# Fitting a nanobody to a cytochrome c domain, swap by swap

A methionine, long, flexible and oily, sits on a helix of our target, a cytochrome c domain-containing protein. Around it lies a mix of hydrophobic, polar and charged residues. What should a nanobody offer such a surface?

The target sequence: MRVRPPSRPAGRLAAAGLLLALWPALAQAGDPQAGKRKAGQCQTCHGMDGVAKIPQAPNLAGQQELYLKKALTDYKTGARRNEMMSLVAPALSEQDIDDLAAYYSAIPVEVKAPP

The starting nanobody: QVQLVESGGGLVQPGGSLRLSCAASGRLFDVLVMNWVRQPPGKGLEWVSGILLIGNIKTYADSVEGRFTIIRDNDKKMVYLQMTSLKTEDTAVYYCARTDFKPPEMQYEGQGTQVTVSS

A model of the two together, with the target as the first chain:
């Protein structure tokens, strides 16, 4: 699993050998609080707690953030198809996808091994 | 574009029944999920129930499961909420809402219908 750095404001370590520093664009992480607000539209199927309300929907709680982002992006672009999510995902912006992935991946999950 | 008009609210005693109606105009059929949400006095919005267009799949908040039934009639462009075994805690303004994934949270477009459960 790759660890993503948080958003950072400064690129003070921009390329050695340049006399002018360009601030590198930082990878933008999703905001879990914004994701929580946006998840209200997802809850009918996935729950606010990420526990699915319908048998056709997966639980989302605690799934890996990168996986959730890829899955939503793939539904948005059509690389992955599903009767319901293919209708939902095209309306999501890239920021919405980042925020929702951050929210659901941050939901704590406790795993108990079967007896 | 889509207009949602709620009706059927009123004053009812605890244990009573009431059926709310939501009339939709425009492109109601384009939405995957129709919802009922409610706003109790002095509180924020609370999701009550949803019904998916495909499969006629119904979901409920724990607080109302077993007492409320959501019904969708696509031919008449109507959604209903059949409420039974009403409690004083069910007192609220009830709104129907569609899921469109636009900020802010789920938007309700009608004036709502008042349900008051009181002795």
């Amino acid at each position: 699993m790759r660890v993503r750095p948080p958003s950072r404001p400064a690129g003070r370590l921009a390329a050695a050998g340049l006399l002018l520093a360009l601030w590198p664009a930082l990878a933008q992480a999703g905001d879990p609080q914004a994701g929580k607000r946006k998840a209200g539209q997802c809850q009918t199927c996935h729950g606010m707690d990420g526990v699915a309300k319908i048998p056709q929907a997966p639980n989302l709680a605690g799934q890996q953030e990168l996986y959730l982002k890829k899955a939503l992006t793939d539904y948005k672009t059509g690389a992955r198809r599903n009767e319901m999510m293919s209708l939902v995902a095209p309306a999501l912006s890239e920021q919405d996808i980042d925020d929702l992935a951050a929210y659901y991946s941050a939901i704590p999950v406790e795993v108990k091994a079967p007896p | 574009q889509v207009q949602l008009v709620e009706s059927g609210g009123g004053l009812v005693q605890p244990g009573g029944s009431l059926r709310l109606s939501c009339a939709a105009s425009g492109r109601l059929f384009d939405v995957l999920v129709m919802n009922w949400v409610r706003q109790p006095p002095g509180k924020g919005l609370e999701w009550v129930s949803g019904i998916l267009l495909i499969g006629n799949i119904k979901t409920y908040a724990d607080s109302v499961e077993g007492r409320f039934t959501i019904i969708r009639d696509n031919d008449k462009k109507m959604v209903y909420l059949q409420m039974t075994s009403l409690k004083t805690e069910d007192t609220a303004v009830y709104y129907c809402a569609r899921t469109d994934f636009k900020p802010p949270e789920m938007q309700y477009e009608g004036q709502g219908t008042q349900v008051t459960v009181s002795s």

At each step, a script makes one or more swaps in the incumbent, the best design so far. Nothing here is measured: structures and outcomes alike are computed predictions. Residues are numbered sequentially along each chain, with no antibody numbering scheme.

## Step 1: G55F

Binder G55, in the second binding loop (CDR2), becomes phenylalanine. The starting design has no reliable placement on the target, so the glycine has no contacts to report. With this swap, the incumbent is predicted to be outperformed, and G55F carries forward.

F55 rests against target E83, M84 and L87. The ring probably supplies a hydrophobic anchor that glycine, with no side chain, cannot.

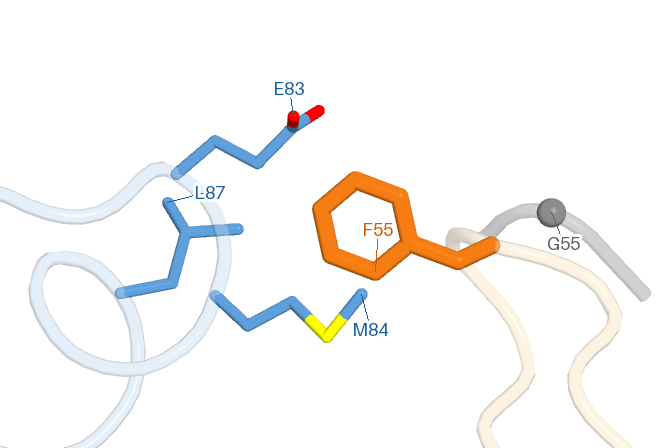
G55F beside target E83, M84 and L87, with the old binder laid onto the new pose; the old residue is gray, the new one orange and the target's residues blue. These views use one predicted model apiece and draw its polar contacts as dashes; some don't hold up in repeat predictions, and the text doesn't count them.

## Step 2: L52G, F55R and E105R

Binder L52 grazes target T44 and C45, F55 covers the M84 patch, and E105, in CDR3, lies against target R37 and K38. The predicted verdict for binding is severe impairment, so the incumbent stays.

The variant finds no convincing position. Lost bulk at 52, charge on an oily patch at 55 and repulsion at 105 are all plausible causes.

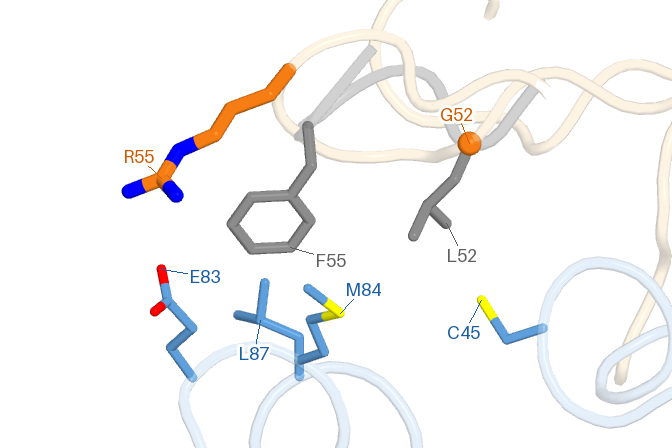
F55R and L52G, laid onto the earlier pose, with target C45, E83, M84 and L87.

## Step 3: I57L and K102D

Binder I57 leans on target I54, while binder K102 brushes target A91. For predicted binding, the pair is highly detrimental and is dropped.

The docking becomes uncertain. Leucine branches differently from isoleucine, and aspartate reverses a charge, but their effects cannot be separated.

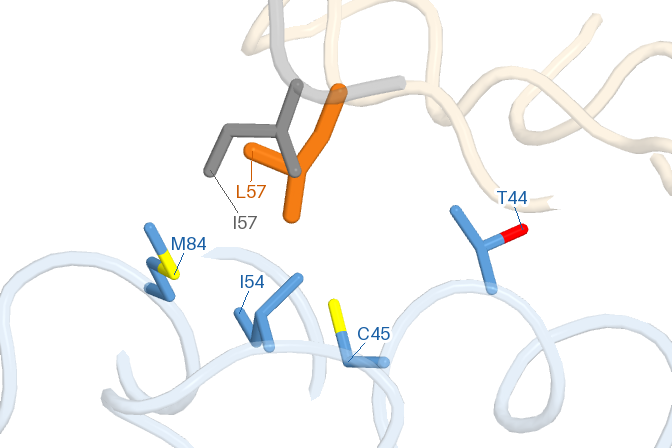
I57L with target T44, C45, I54 and M84.

## Step 4: F55K

Lysine replaces the binder ring that touches target E83, M84 and L87. The incumbent is expected to remain much the better binder.

This swap alone erases the well-defined pose. Lysine's charged, flexible chain seems a poor substitute for a broad nonpolar face, a reading that also fits glycine and arginine here.

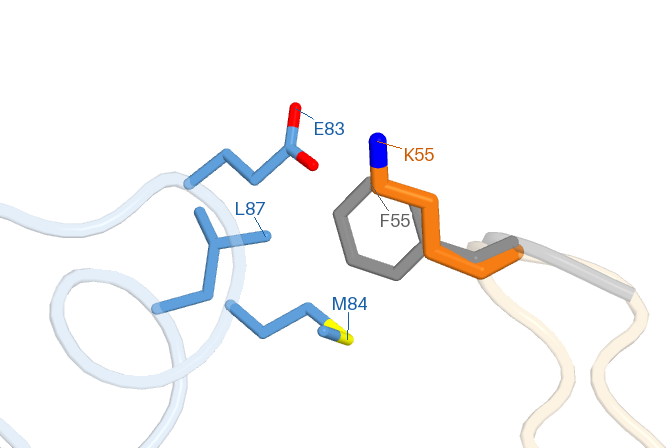
F55K with target E83, M84 and L87.

## Step 5: L32G and G50Q

Binder L32, in CDR1, contacts target Q41 and V88, and binder G50, at the base of CDR2, just reaches target T44. The computed verdict is a large impairment, and neither swap is kept.

No dependable complex emerges. Removing leucine may leave a gap, while glutamine may crowd the interface.

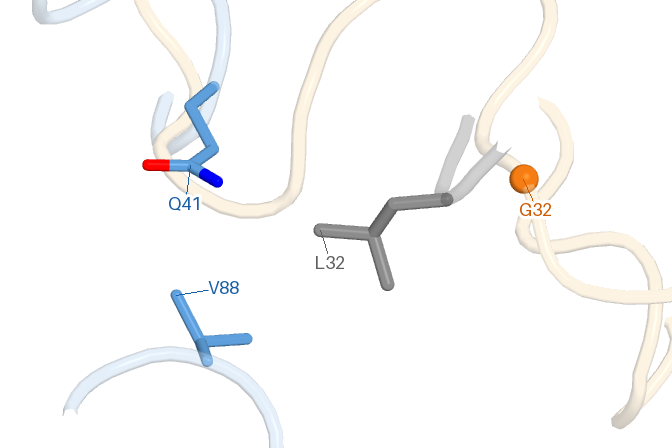
L32G, laid onto the earlier pose, with target Q41 and V88.

## Step 6: E105D

Binder E105, lying against target R37 and K38, is shortened by one carbon. The swap is strongly detrimental to modelled binding, so glutamate stays.

The nanobody can no longer be placed with confidence. Since the charge is unchanged, glutamate's reach or its effect on loop shape probably matters.

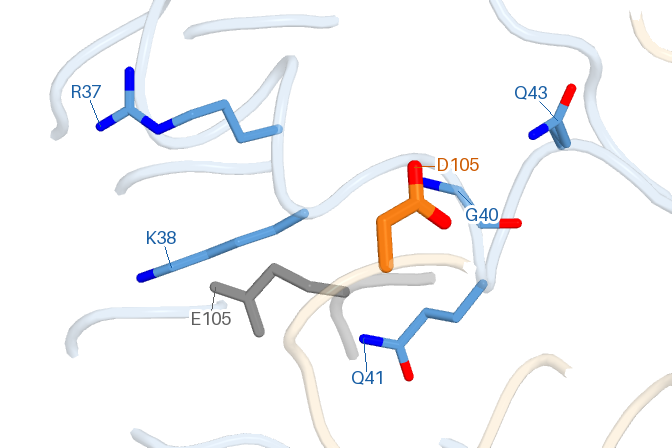
E105D with target R37, K38, G40, Q41 and Q43.

## Step 7: F29L and L52F

Binder F29, in CDR1, has no consistent target contact, and L52 only skims target T44 and C45. The variant is predicted to outperform the incumbent, and both swaps carry forward.

F52 now meets target V88, which binder L32 gives up, while L29 still has no regular partner. Extra hydrophobic coverage by the ring is a tempting explanation, though F29L could contribute indirectly.

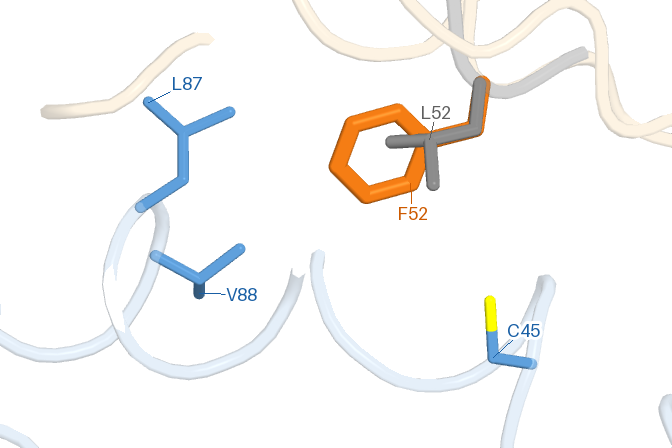
L52F with target C45, L87 and V88.

## Step 8: M106F

Binder M106, in CDR3, lightly touches target R37, G40 and Q43. The predicted verdict is impairment, and methionine stays.

F106 presses on target G40, and neighboring contacts shift. Binder F101 trades target L87 for Q41, V88 and L92, while binder P104 loses target K38. The rigid ring may push the loop into a less favorable arrangement.

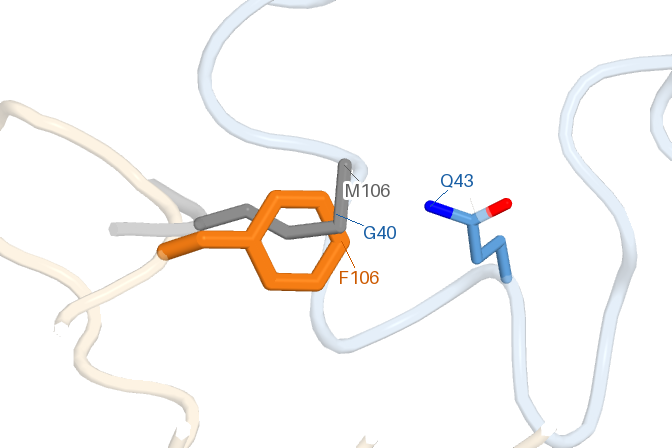
M106F with target G40 and Q43.

## Step 9: G50R

Binder G50, in faint contact with target T44, becomes arginine. For predicted binding this is highly detrimental, and the incumbent stands.

The variant has no settled pose. As with glutamine earlier, there may simply be too little room for a long side chain.

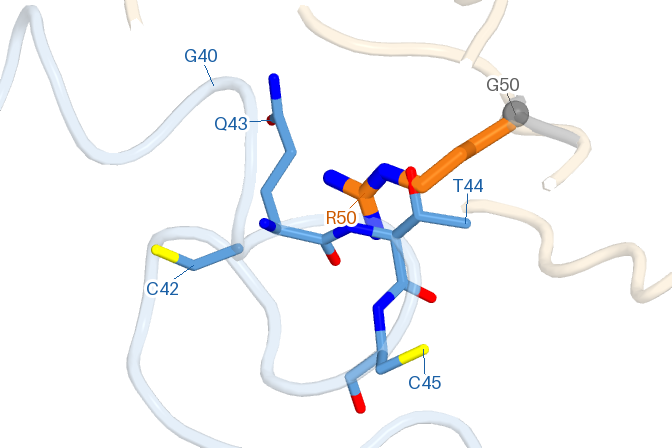
G50R, laid onto the earlier pose, with target G40, C42, Q43, T44 and C45.

## Step 10: T59Y

Binder T59, just past CDR2, hydrogen-bonds to the backbone of target T44 and nestles against T44 and K53. The incumbent is predicted to remain the better binder by far.

With tyrosine, no clear binding mode survives. Both residues carry a hydroxyl, but tyrosine holds it beyond a bulky ring, probably too far out to make the same bond.

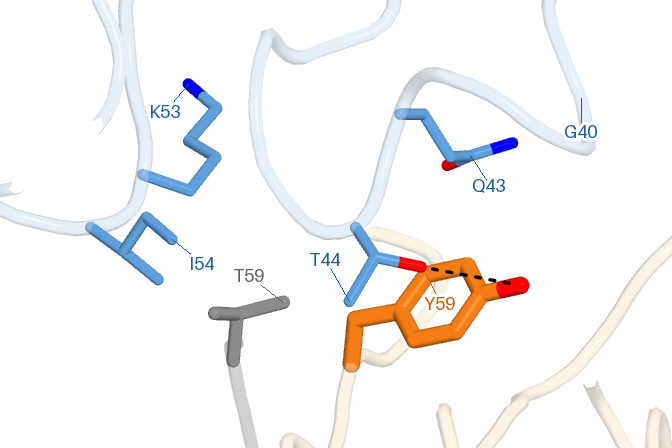
T59Y with target G40, Q43, T44, K53 and I54.

## Step 11: P103S

Binder P103, in CDR3, makes no lasting contact with the target. The computed verdict is essentially no change, so the incumbent keeps its place.

S103 brushes target Q41 and A91, and binder P104 gains target L92 and D96. These added contacts bring no clear predicted benefit.

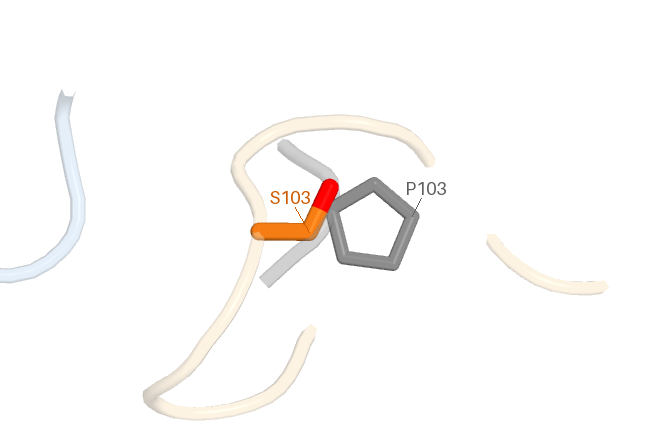
P103S, with no target residue close enough to draw.

## Step 12: V33I, F101E and Q107V

Binder V33, in CDR1, grazes target Q41 and T44. Binder F101 touches target L87 and makes a backbone hydrogen bond to Q41, while binder Q107 has no steady partner. Together, the swaps are beneficial for predicted binding, and all three are kept.

I33 sits more firmly against target Q41 and T44, while neither E101 nor V107 holds a target contact. Binder L32 gains target L87 and V88, and binder F52 gains M84. Meanwhile, binder I54 leaves target L87, and binder D62 loses its salt bridge to target K53. Better hydrophobic packing may outweigh the losses, but no single swap can claim the credit.

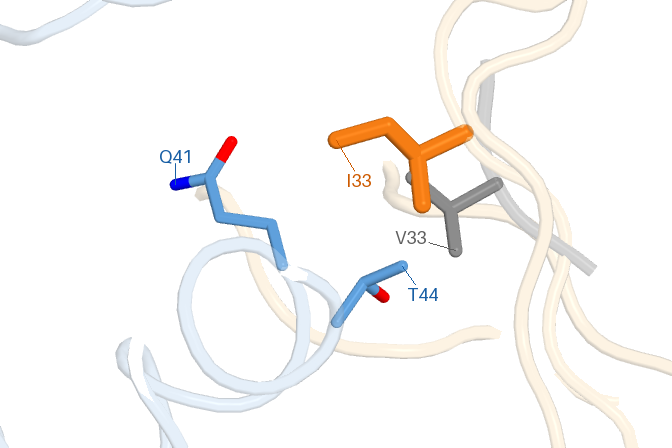
V33I with target Q41 and T44.

## Step 13: M106F

This swap returns in the new incumbent, where binder M106 rests on target G40. The incumbent is expected to bind better, and it stays.

F106 also rests on G40, so the contacts do not explain the decline. Two setbacks in different backgrounds suggest that methionine's flexibility suits this spot.

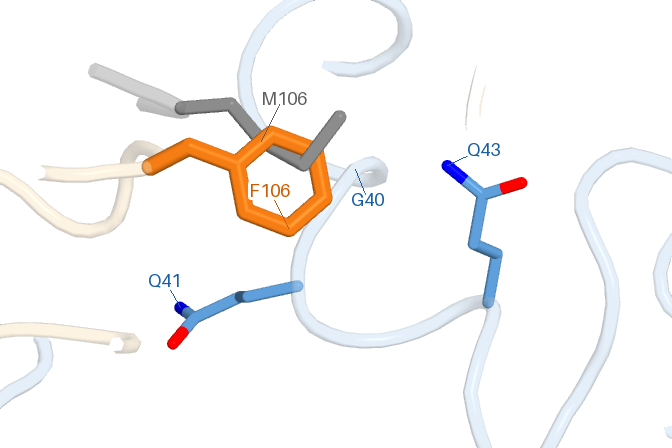
M106F with target G40, Q41 and Q43.

## Step 14: I57W and E105W

Binder I57 contacts target I54, while binder E105 lies along target R37 and K38, forming a salt bridge with R37. The predicted verdict is heavy impairment, and both swaps are discarded.

The placement becomes unreliable. Either tryptophan could be too bulky, and W105 also removes an acid beside two basic residues.

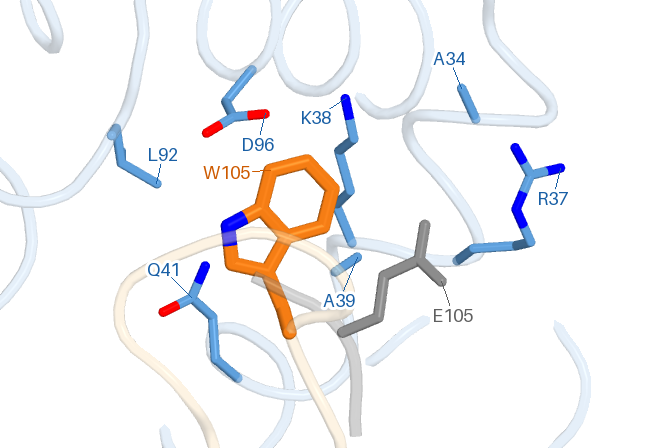
E105W, laid onto the earlier pose, with target residues including R37, K38, Q41, L92 and D96.

## Step 15: P103S

Serine is tried again at binder P103, which now grazes target K38. For predicted binding, the swap is beneficial, and it is adopted.

S103 only skims target Q41, but other contacts change. Binder N35 gains a hydrogen bond to the backbone of target G40, binder P104 gains a backbone hydrogen bond to Q41, and binder D62 recovers its salt bridge with K53. In exchange, P104 loses target L92, and E105 loses both packing and salt bridge with target R37.

Releasing proline's constraint may let the loop settle differently. The same swap is neutral in step 11, so its value apparently depends on the changes from step 12.

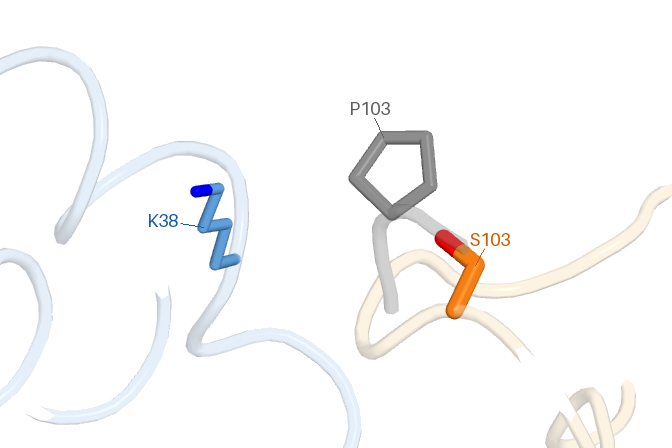
P103S with target K38.

## Step 16: I57E

Binder I57, still against target I54, becomes glutamate. The incumbent is predicted to be much the better binder and is retained.

E57 touches target I54 and M84, while binder P104 regains target L92 but loses its hydrogen bond to Q41. Placing a charge between oily side chains is probably costly. The leucine and tryptophan variants also fare badly, hinting that shape matters too, although both carry a second swap.

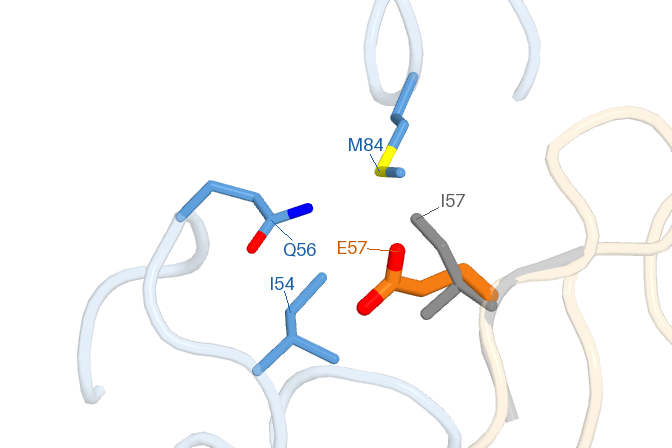
I57E with target I54, Q56 and M84.

## The final design

The best design is the incumbent from step 15, carrying F29L, V33I, L52F, G55F, F101E, P103S and Q107V. It is predicted to bind far better than the start, with a confidently modelled interface.

Its sequence: QVQLVESGGGLVQPGGSLRLSCAASGRLLDVLIMNWVRQPPGKGLEWVSGIFLIFNIKTYADSVEGRFTIIRDNDKKMVYLQMTSLKTEDTAVYYCARTDEKSPEMVYEGQGTQVTVSS

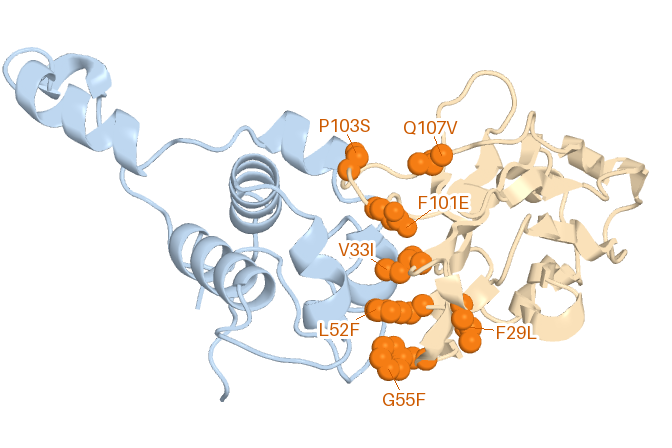
The final complex, with the target pale blue, the binder pale orange and side chains that differ from the start as orange spheres.

## What this target wants

The predictions favor hydrophobic cover for target M84, L87 and V88, supplied by binder L32, F52 and F55. The evidence is clearest for the ring at 55. Nearby, they favor isoleucine at binder 57 against target I54.

Along target G40 to T44, they favor close packing and hydrogen bonds. Binder I33, W47, T99 and M106 provide the packing, while N35, T59 and the backbone at P104 provide the bonds. Target K53 receives a backbone hydrogen bond from binder Y60 and a salt bridge from D62. In CDR3, the preference is for glutamate at 105 beside target K38, methionine over phenylalanine at 106 and, in the final background, serine at 103.

The predictions disfavor positive charge at binder 55, negative charge at 57, long side chains at 50 and a bulky ring at 59. They also warn against trusting a swap because it looks conservative: shortening E105 to aspartate is enough to undo the modelled interface.